# Design review of a nanobody against ThiS

The target was the bacterial sulfur carrier protein ThiS.

Target sequence: MKILCNGEAQETPSGTRVADYLSQLGLDASSVVVECDGKILTREEYASHVLQDGSVLELIRFVGGG

Starting nanobody, numbered sequentially along its chain: QVQLVESGGGLVQPGGSLRLSCAASGFISRHHAMGWFRQDPGKEREFVAALLAAIDDTAYADSVKGRFTISRDNAKNTLYLQMNNPKPEDTAVYYCARPKEPLFSGAIEEYGYWGQGTQVTVSS

Structure prediction before any mutation:
């Protein structure tokens, strides 16, 4: 299954949820905002939202400074 | 290429107000934060405020919280810093900046695009 993430083509298994994809990237879900196909997802939606072929993700990291 | 141009700096009296503008051109995305930093001569550049348009979220340095407001004009790719009740310690060159990657941060090392700066002087 092909998706776009931050403008780059990625392959992921069919049925992958947003939470699974963030885990695969090693990202902490509490420190990332996910926009999928133009919609900002709530934190609750990460566990239930299933990526589809051609999904467009924009991941915005919240990065703390020293 | 991303270009950032600050304007609106100048002399202001304590307790007055001043609004800084940052005109952005090139590849500009609602998924990248935009921020204001400032620098006194001989000191390190410090964070003032940041805004992430995708979720309309803001962050402020403790020293300016409640006095400065960051905002933007979606139609013009222009970032603003409204400086209310400025103090002599707010005197600095103010820089507009954007991170290289889609992120929201107050950490200077995350920012890769910078304007030339605009001087703000708060009279004592």
């Amino acid at each position: 299954m092909k998706i776009l993430c931050n403008g780059e083509a990625q392959e992921t298994p069919s049925g992958t949820r947003v939470a699974d994809y963030l885990s695969q990237l090693g990202l902490d879900a509490s420190s990332v905002v996910v926009e999928c196909d133009g919609k900002i997802l709530t934190r609750e939606e990460y566990a239930s939202h299933v990526l589809q072929d051609g999904s467009v993700l924009e991941l915005i990291r919240f990065v703390g400074g020293g | 290429q991303v270009q950032l141009v600050e304007s609106g700096g100048g002399l202001v009296q304590p307790g007055g107000s001043l609004r800084l503008s940052c005109a952005a051109s090139g590849f500009i995305s609602r998924h990248h934060a935009m921020g204001w930093f400032r620098q006194d001569p001989g000191k390190e550049r410090e964070f003032v405020a940041a805004l992430l348009a995708a979720i309309d979220d803001t962050a402020y340095a403790d020293s300016v919280k409640g006095r400065f407001t960051i905002s933007r004009d979606n139609a013009k790719n222009t970032l603003y810093l409204q400086m209310n009740n400025p103090k002599p310690e707010d005197t600095a060159v103010y820089y507009c900046a954007r991170p290289k990657e889609p992120l929201f941060s107050g950490a200077i090392e995350e920012y890769g695009y910078w304007g030339q700066g605009t001087q703000v002087t708060v009279s004592s």

Every structure described here, and every gain, loss or lack of change in binding, was computed rather than measured.

## Step 1: L52A

The edit L52A, in the binder's CDR2, greatly reduced predicted binding relative to the starting design. L52 had rested against target I60 and F62, and the alanine variant could not be placed reliably on ThiS. Shortening the side chain probably left these two hydrophobic residues poorly covered.

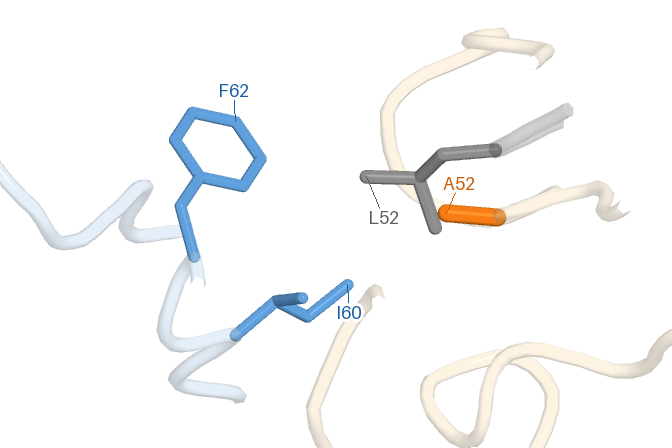
Binder edit L52A beside target I60 and F62, with the old side chain gray, the new one orange and target residues blue. Dashes in these pictures mark polar contacts in a single prediction; the text counts only contacts that most of the models share.

## Step 2: P102A, A107S and E110D

With P102A, A107S and E110D in CDR3, computed binding went down sharply. In the starting design, binder P102 had formed a backbone-to-backbone hydrogen bond with target R61, A107 had grazed target G65, and E110 had lain against target V63. The variant gave no dependable complex, and the loss could not be assigned to any one edit.

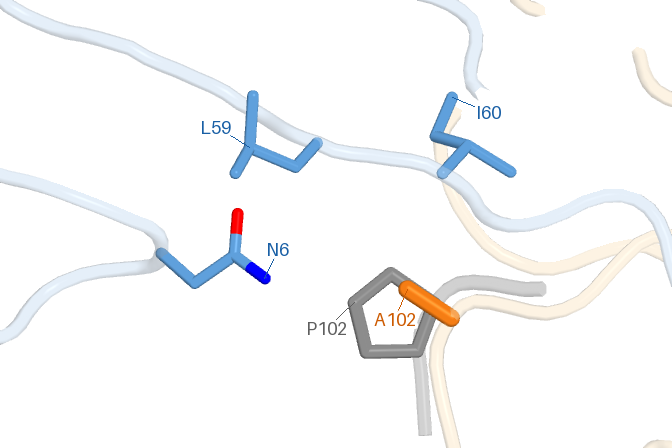
Binder edit P102A with target N6, L59 and I60.

## Step 3: L103R and F104R

The CDR3 pair L103R and F104R was predicted to bind far more weakly. Binder L103 had packed against target R61 and V63, while F104 had touched target F62 and made main-chain hydrogen bonds to R61 and V63. No trustworthy pose emerged with the arginines. Two positive charges plausibly suited neither the nonpolar surface nor the nearby target R61, although their effects were not separated.

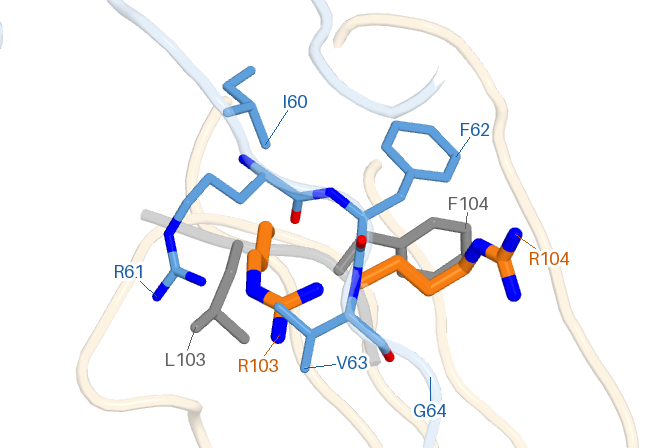
Binder edits L103R and F104R, laid onto the earlier design's pose, with target I60 through G64.

## Step 4: H31M

Predicted affinity fell steeply with H31M in CDR1. Binder H31 had hydrogen-bonded to target E35 while fitting against E35, E58 and I60. Methionine offers nonpolar bulk but cannot donate that hydrogen bond, which may explain why the variant had no convincing placement. The starting design remained the running best.

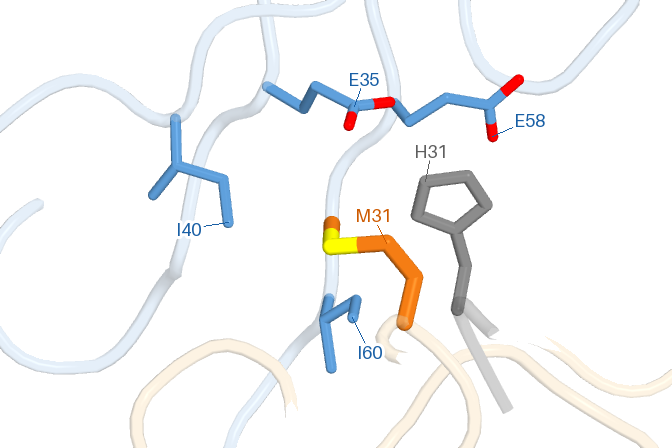
Binder edit H31M among target E35, I40, E58 and I60.

## Step 5: G106T

G106T, in CDR3, improved predicted binding. Binder G106 had only brushed target V63, whereas threonine made light contact along the target's tail, from V63 to G66. These touches may have helped, as may the lower backbone flexibility of threonine compared with glycine. The edit was carried forward in the new running best.

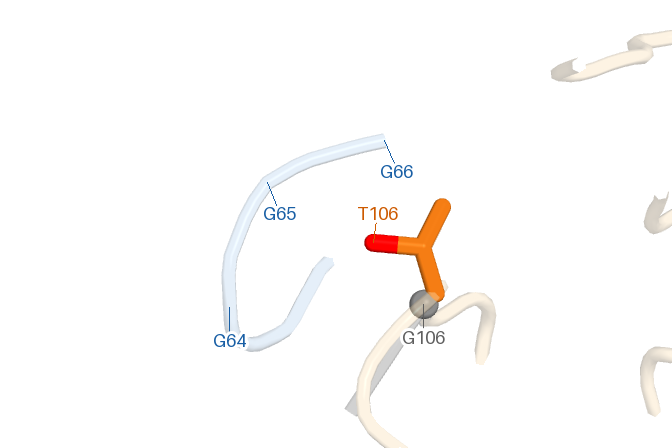
Binder edit G106T alongside target G64, G65 and G66.

## Step 6: P102A and L103S

Adding P102A and L103S to the running best lowered predicted affinity. Binder A102 kept the backbone hydrogen bond to target R61, but S103 only skimmed target I60, R61 and V63, where leucine had packed against the last two. Either looser packing or the removal of proline's backbone constraint could have contributed, and the pair was not kept.

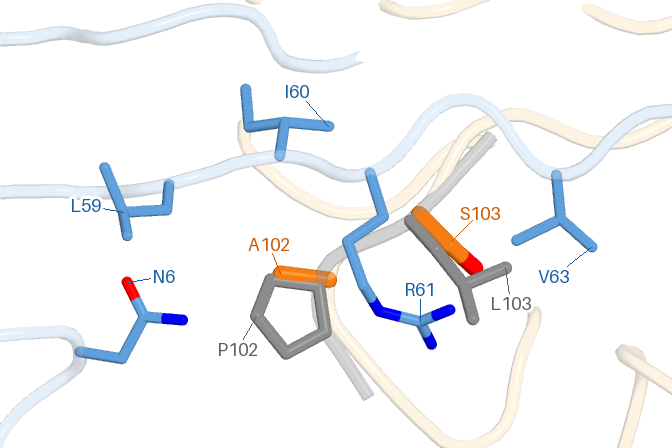
Binder edits P102A and L103S with target N6, L59, I60, R61 and V63.

## Step 7: P102A

P102A alone made computed binding go down a long way. Binder A102 lost the backbone hydrogen bond to target R61 and made only glancing contact with target N6, L59, I60 and R61. In this version of the loop, proline probably helped hold the backbone in position. The loss was larger than in step 6, suggesting that L103S had softened the damage there.

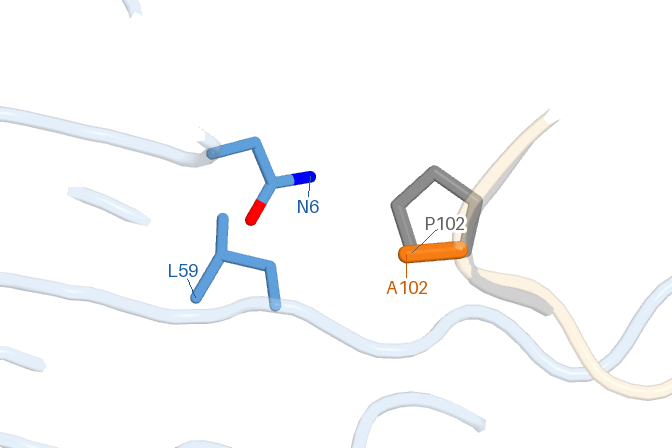
Binder edit P102A near target N6 and L59.

## Step 8: I55F and P102L

Predicted affinity was much lower with I55F in CDR2 and P102L in CDR3. Binder I55 had nestled against target V33, I40 and F62, and P102 had supplied its backbone bond to target R61. The variant's position on ThiS was uncertain. Phenylalanine may have been too bulky for that patch, but replacing the proline had already proved costly by itself.

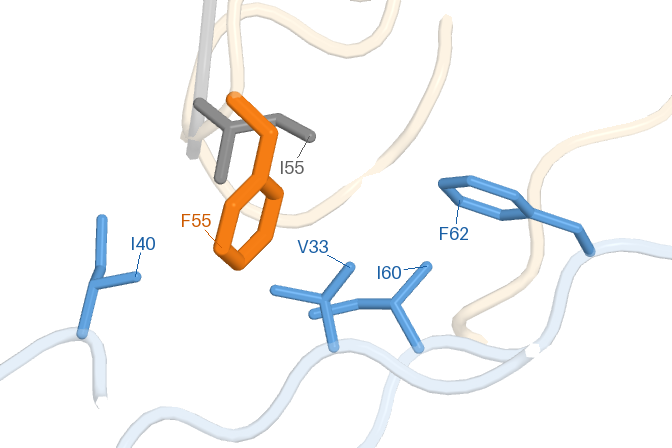
Binder edit I55F with target V33, I40, I60 and F62.

## Step 9: L103P, F104I and E110D

Together, L103P, F104I and E110D strongly reduced predicted binding. All three original CDR3 residues had engaged target V63, with F104 also bonding to the backbone of target R61 and lying against F62 and G66. No reliable complex was obtained. Proline may have distorted the backbone pairing, and the smaller residues at 104 and 110 may have lost reach, but none was tested alone.

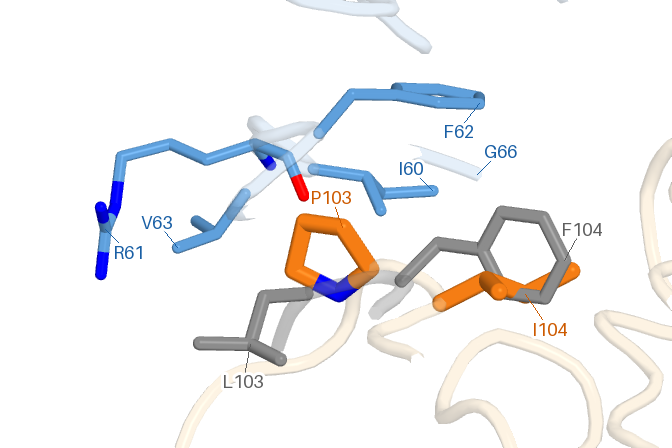
Binder edits L103P and F104I, superposed on the earlier design's pose, with target I60, R61, F62, V63 and G66.

## Step 10: L52I and F104N

The design carrying L52I and F104N was predicted to bind much more weakly. Binder L52 and F104 had both met target F62, one from CDR2 and the other from CDR3, and the variant had no well-defined binding mode. Changing the branching of one side chain while making the other small and polar probably disrupted this hydrophobic cluster.

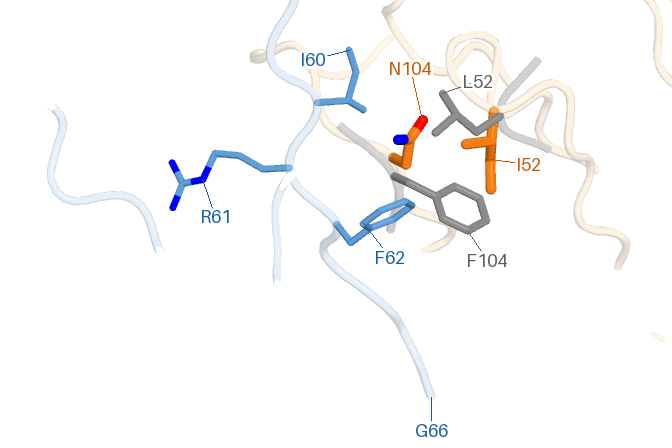
Binder edits L52I and F104N with target I60, R61, F62 and G66.

## Step 11: P102V and L103A

P102V with L103A caused a large fall in predicted affinity. Binder V102 packed against target N6 and I60 but lacked the backbone bond to R61. Binder A103 still reached target R61 and gave up V63. The new packing apparently did not make up for these losses, and the G106T design remained the running best.

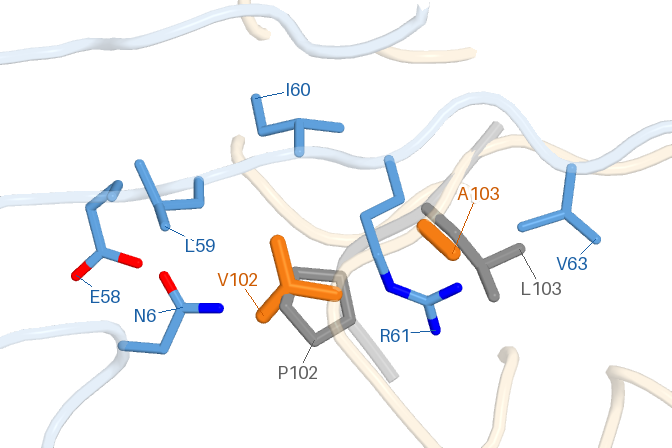
Binder edits P102V and L103A with target N6, E58 through R61, and V63.

## Step 12: D57H and L103S

Computed binding went up with D57H in CDR2 and L103S in CDR3. Binder D57 had scarcely reached target F62, whereas histidine packed against it. Binder S103 retained contact with target R61 but not the leucine's packing against V63. A histidine ring is a plausibly better neighbour for phenylalanine than a carboxylate, although neither edit was tested alone. Both entered the running best.

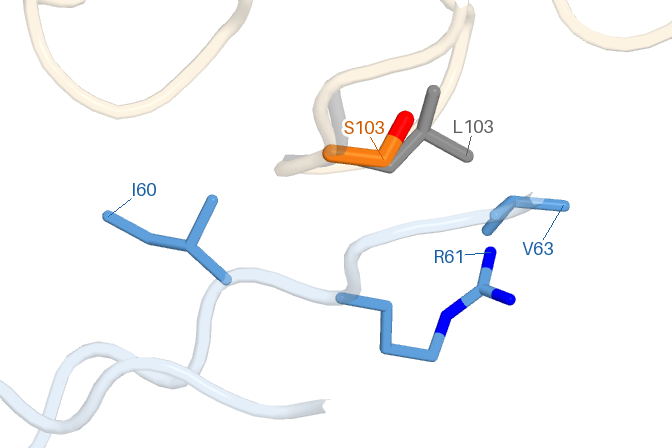
Binder edit L103S beside target I60, R61 and V63.

## Step 13: P102A and A107I

The combination of P102A and A107I reduced predicted binding. Binder A102 preserved the backbone bond to target R61, and I107 settled against target G64, which alanine had only grazed. These contacts did not explain the decline, though it was consistent with the earlier cost of P102A. The running best was unchanged.

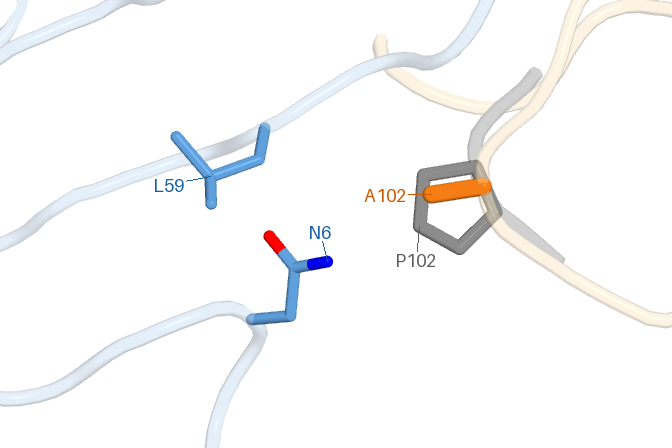
Binder edit P102A shown with target N6 and L59.

## Step 14: P99V, P102A and A107I

Predicted affinity rose when P99V, P102A and A107I were made together in CDR3. Binder position 99 had no persistent target contact as either proline or valine. A102 held the backbone bond to target R61, and I107 now lay against target V63 as well as G64.

Only P99V distinguished this variant from that of step 13, so it accounted for the turnaround in this combination. It probably acted indirectly, letting the loop adopt a shape that suited A102 and I107. All three edits were carried forward.

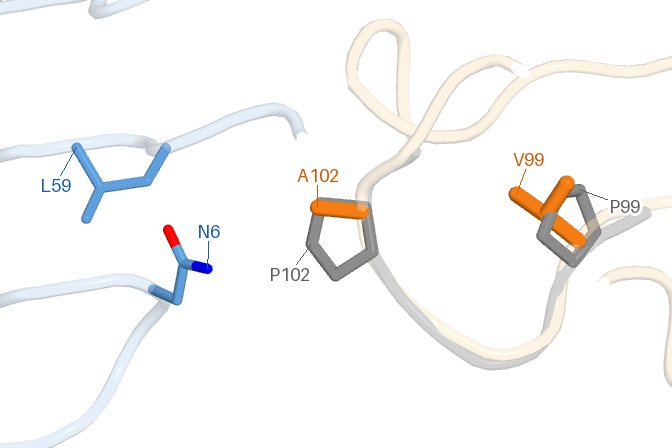
Binder edits P99V and P102A with target N6 and L59.

## Step 15: S103N

With S103N, predicted affinity was lower than for the running best. Binder N103 kept the serine's contact with target R61 and added one with V63. Elsewhere, however, binder I107 lost its packing against target V63, and binder E110 lost a salt bridge to target R61. The local gain seems to have come at the expense of more useful interactions, and serine was retained.

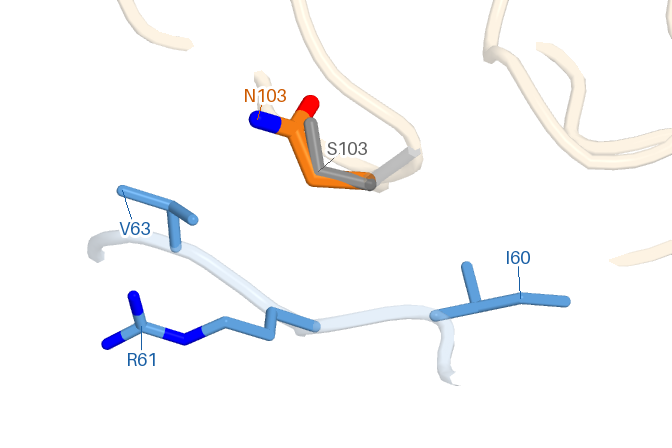
Binder edit S103N next to target I60, R61 and V63.

## Step 16: H31T, S103I and I107L

Computed binding went down heavily with H31T, S103I and I107L. Binder T31 still touched target E58 and I60 but lost the histidine's hydrogen bond and packing with E35. Binder I103 gained contact with target V63, while L107 gave it up and kept only G64.

Beyond the edited sites, binder A102 picked up target E58, but L52 stopped packing against target F62 and the salt bridge from E110 to target R61 disappeared. The missing E35 bond was a likely contributor, given step 4, though the three edits were not separated.

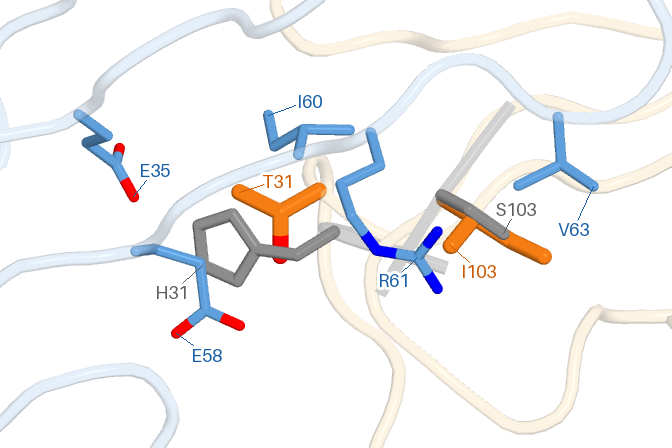
Binder edits H31T and S103I with target E35, E58, I60, R61 and V63.

## The design with D57H, P99V, P102A, L103S, G106T and A107I

The best design overall came from step 14 and included the edits kept in steps 5 and 12. It was predicted to bind far more tightly than the starting nanobody, and its interface was modelled with confidence.

Final sequence: QVQLVESGGGLVQPGGSLRLSCAASGFISRHHAMGWFRQDPGKEREFVAALLAAIDHTAYADSVKGRFTISRDNAKNTLYLQMNNPKPEDTAVYYCARVKEASFSTIIEEYGYWGQGTQVTVSS

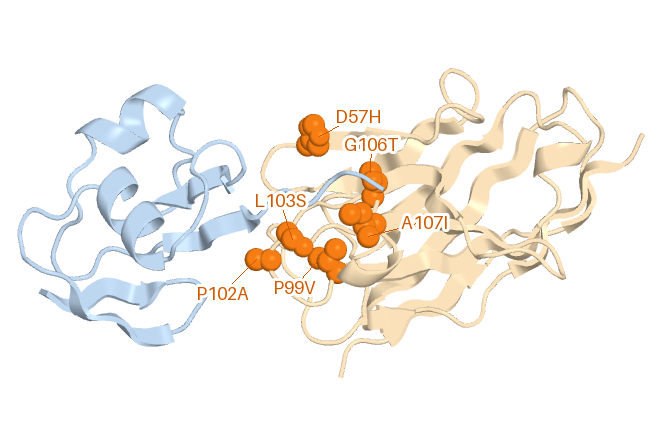
The whole final complex, with ThiS pale blue, the nanobody pale orange and side chains that differ from the start as orange spheres.

## What the predictions favored against ThiS

The predictions favored a CDR3 that paired its backbone with the target's, through hydrogen bonds from binder positions 102 and 104 to target R61 and V63. Binder S105 added a hydrogen bond to the V63 backbone, and the acidic E101 and E110 formed salt bridges with target R61. Threonine was preferred over glycine at binder position 106. The best loop combined V99 and A102 with a small serine at 103 and an isoleucine at 107 that covered target V63 and G64.

Around target F62, the favored arrangement was a cluster of nonpolar and aromatic binder side chains: L52, I55, H57 and F104. L52 also covered target I60, and I55 reached target V33 and I40. Target E35 was paired with polar partners, taking a salt bridge from binder R30 and a hydrogen bond from H31. Binder R30, E101 and S105 were never edited, so their value was inferred from contacts alone.

The predictions argued against shrinking binder L52, giving up the H31 hydrogen bond, or replacing P102 while P99 remained. Every variant that altered I55, F104 or E110 also fared much worse, though always alongside other edits. New contacts were a poor guide by themselves, since those gained at binder positions 102 and 103 could come with the loss of a backbone bond, a salt bridge or neighbouring packing.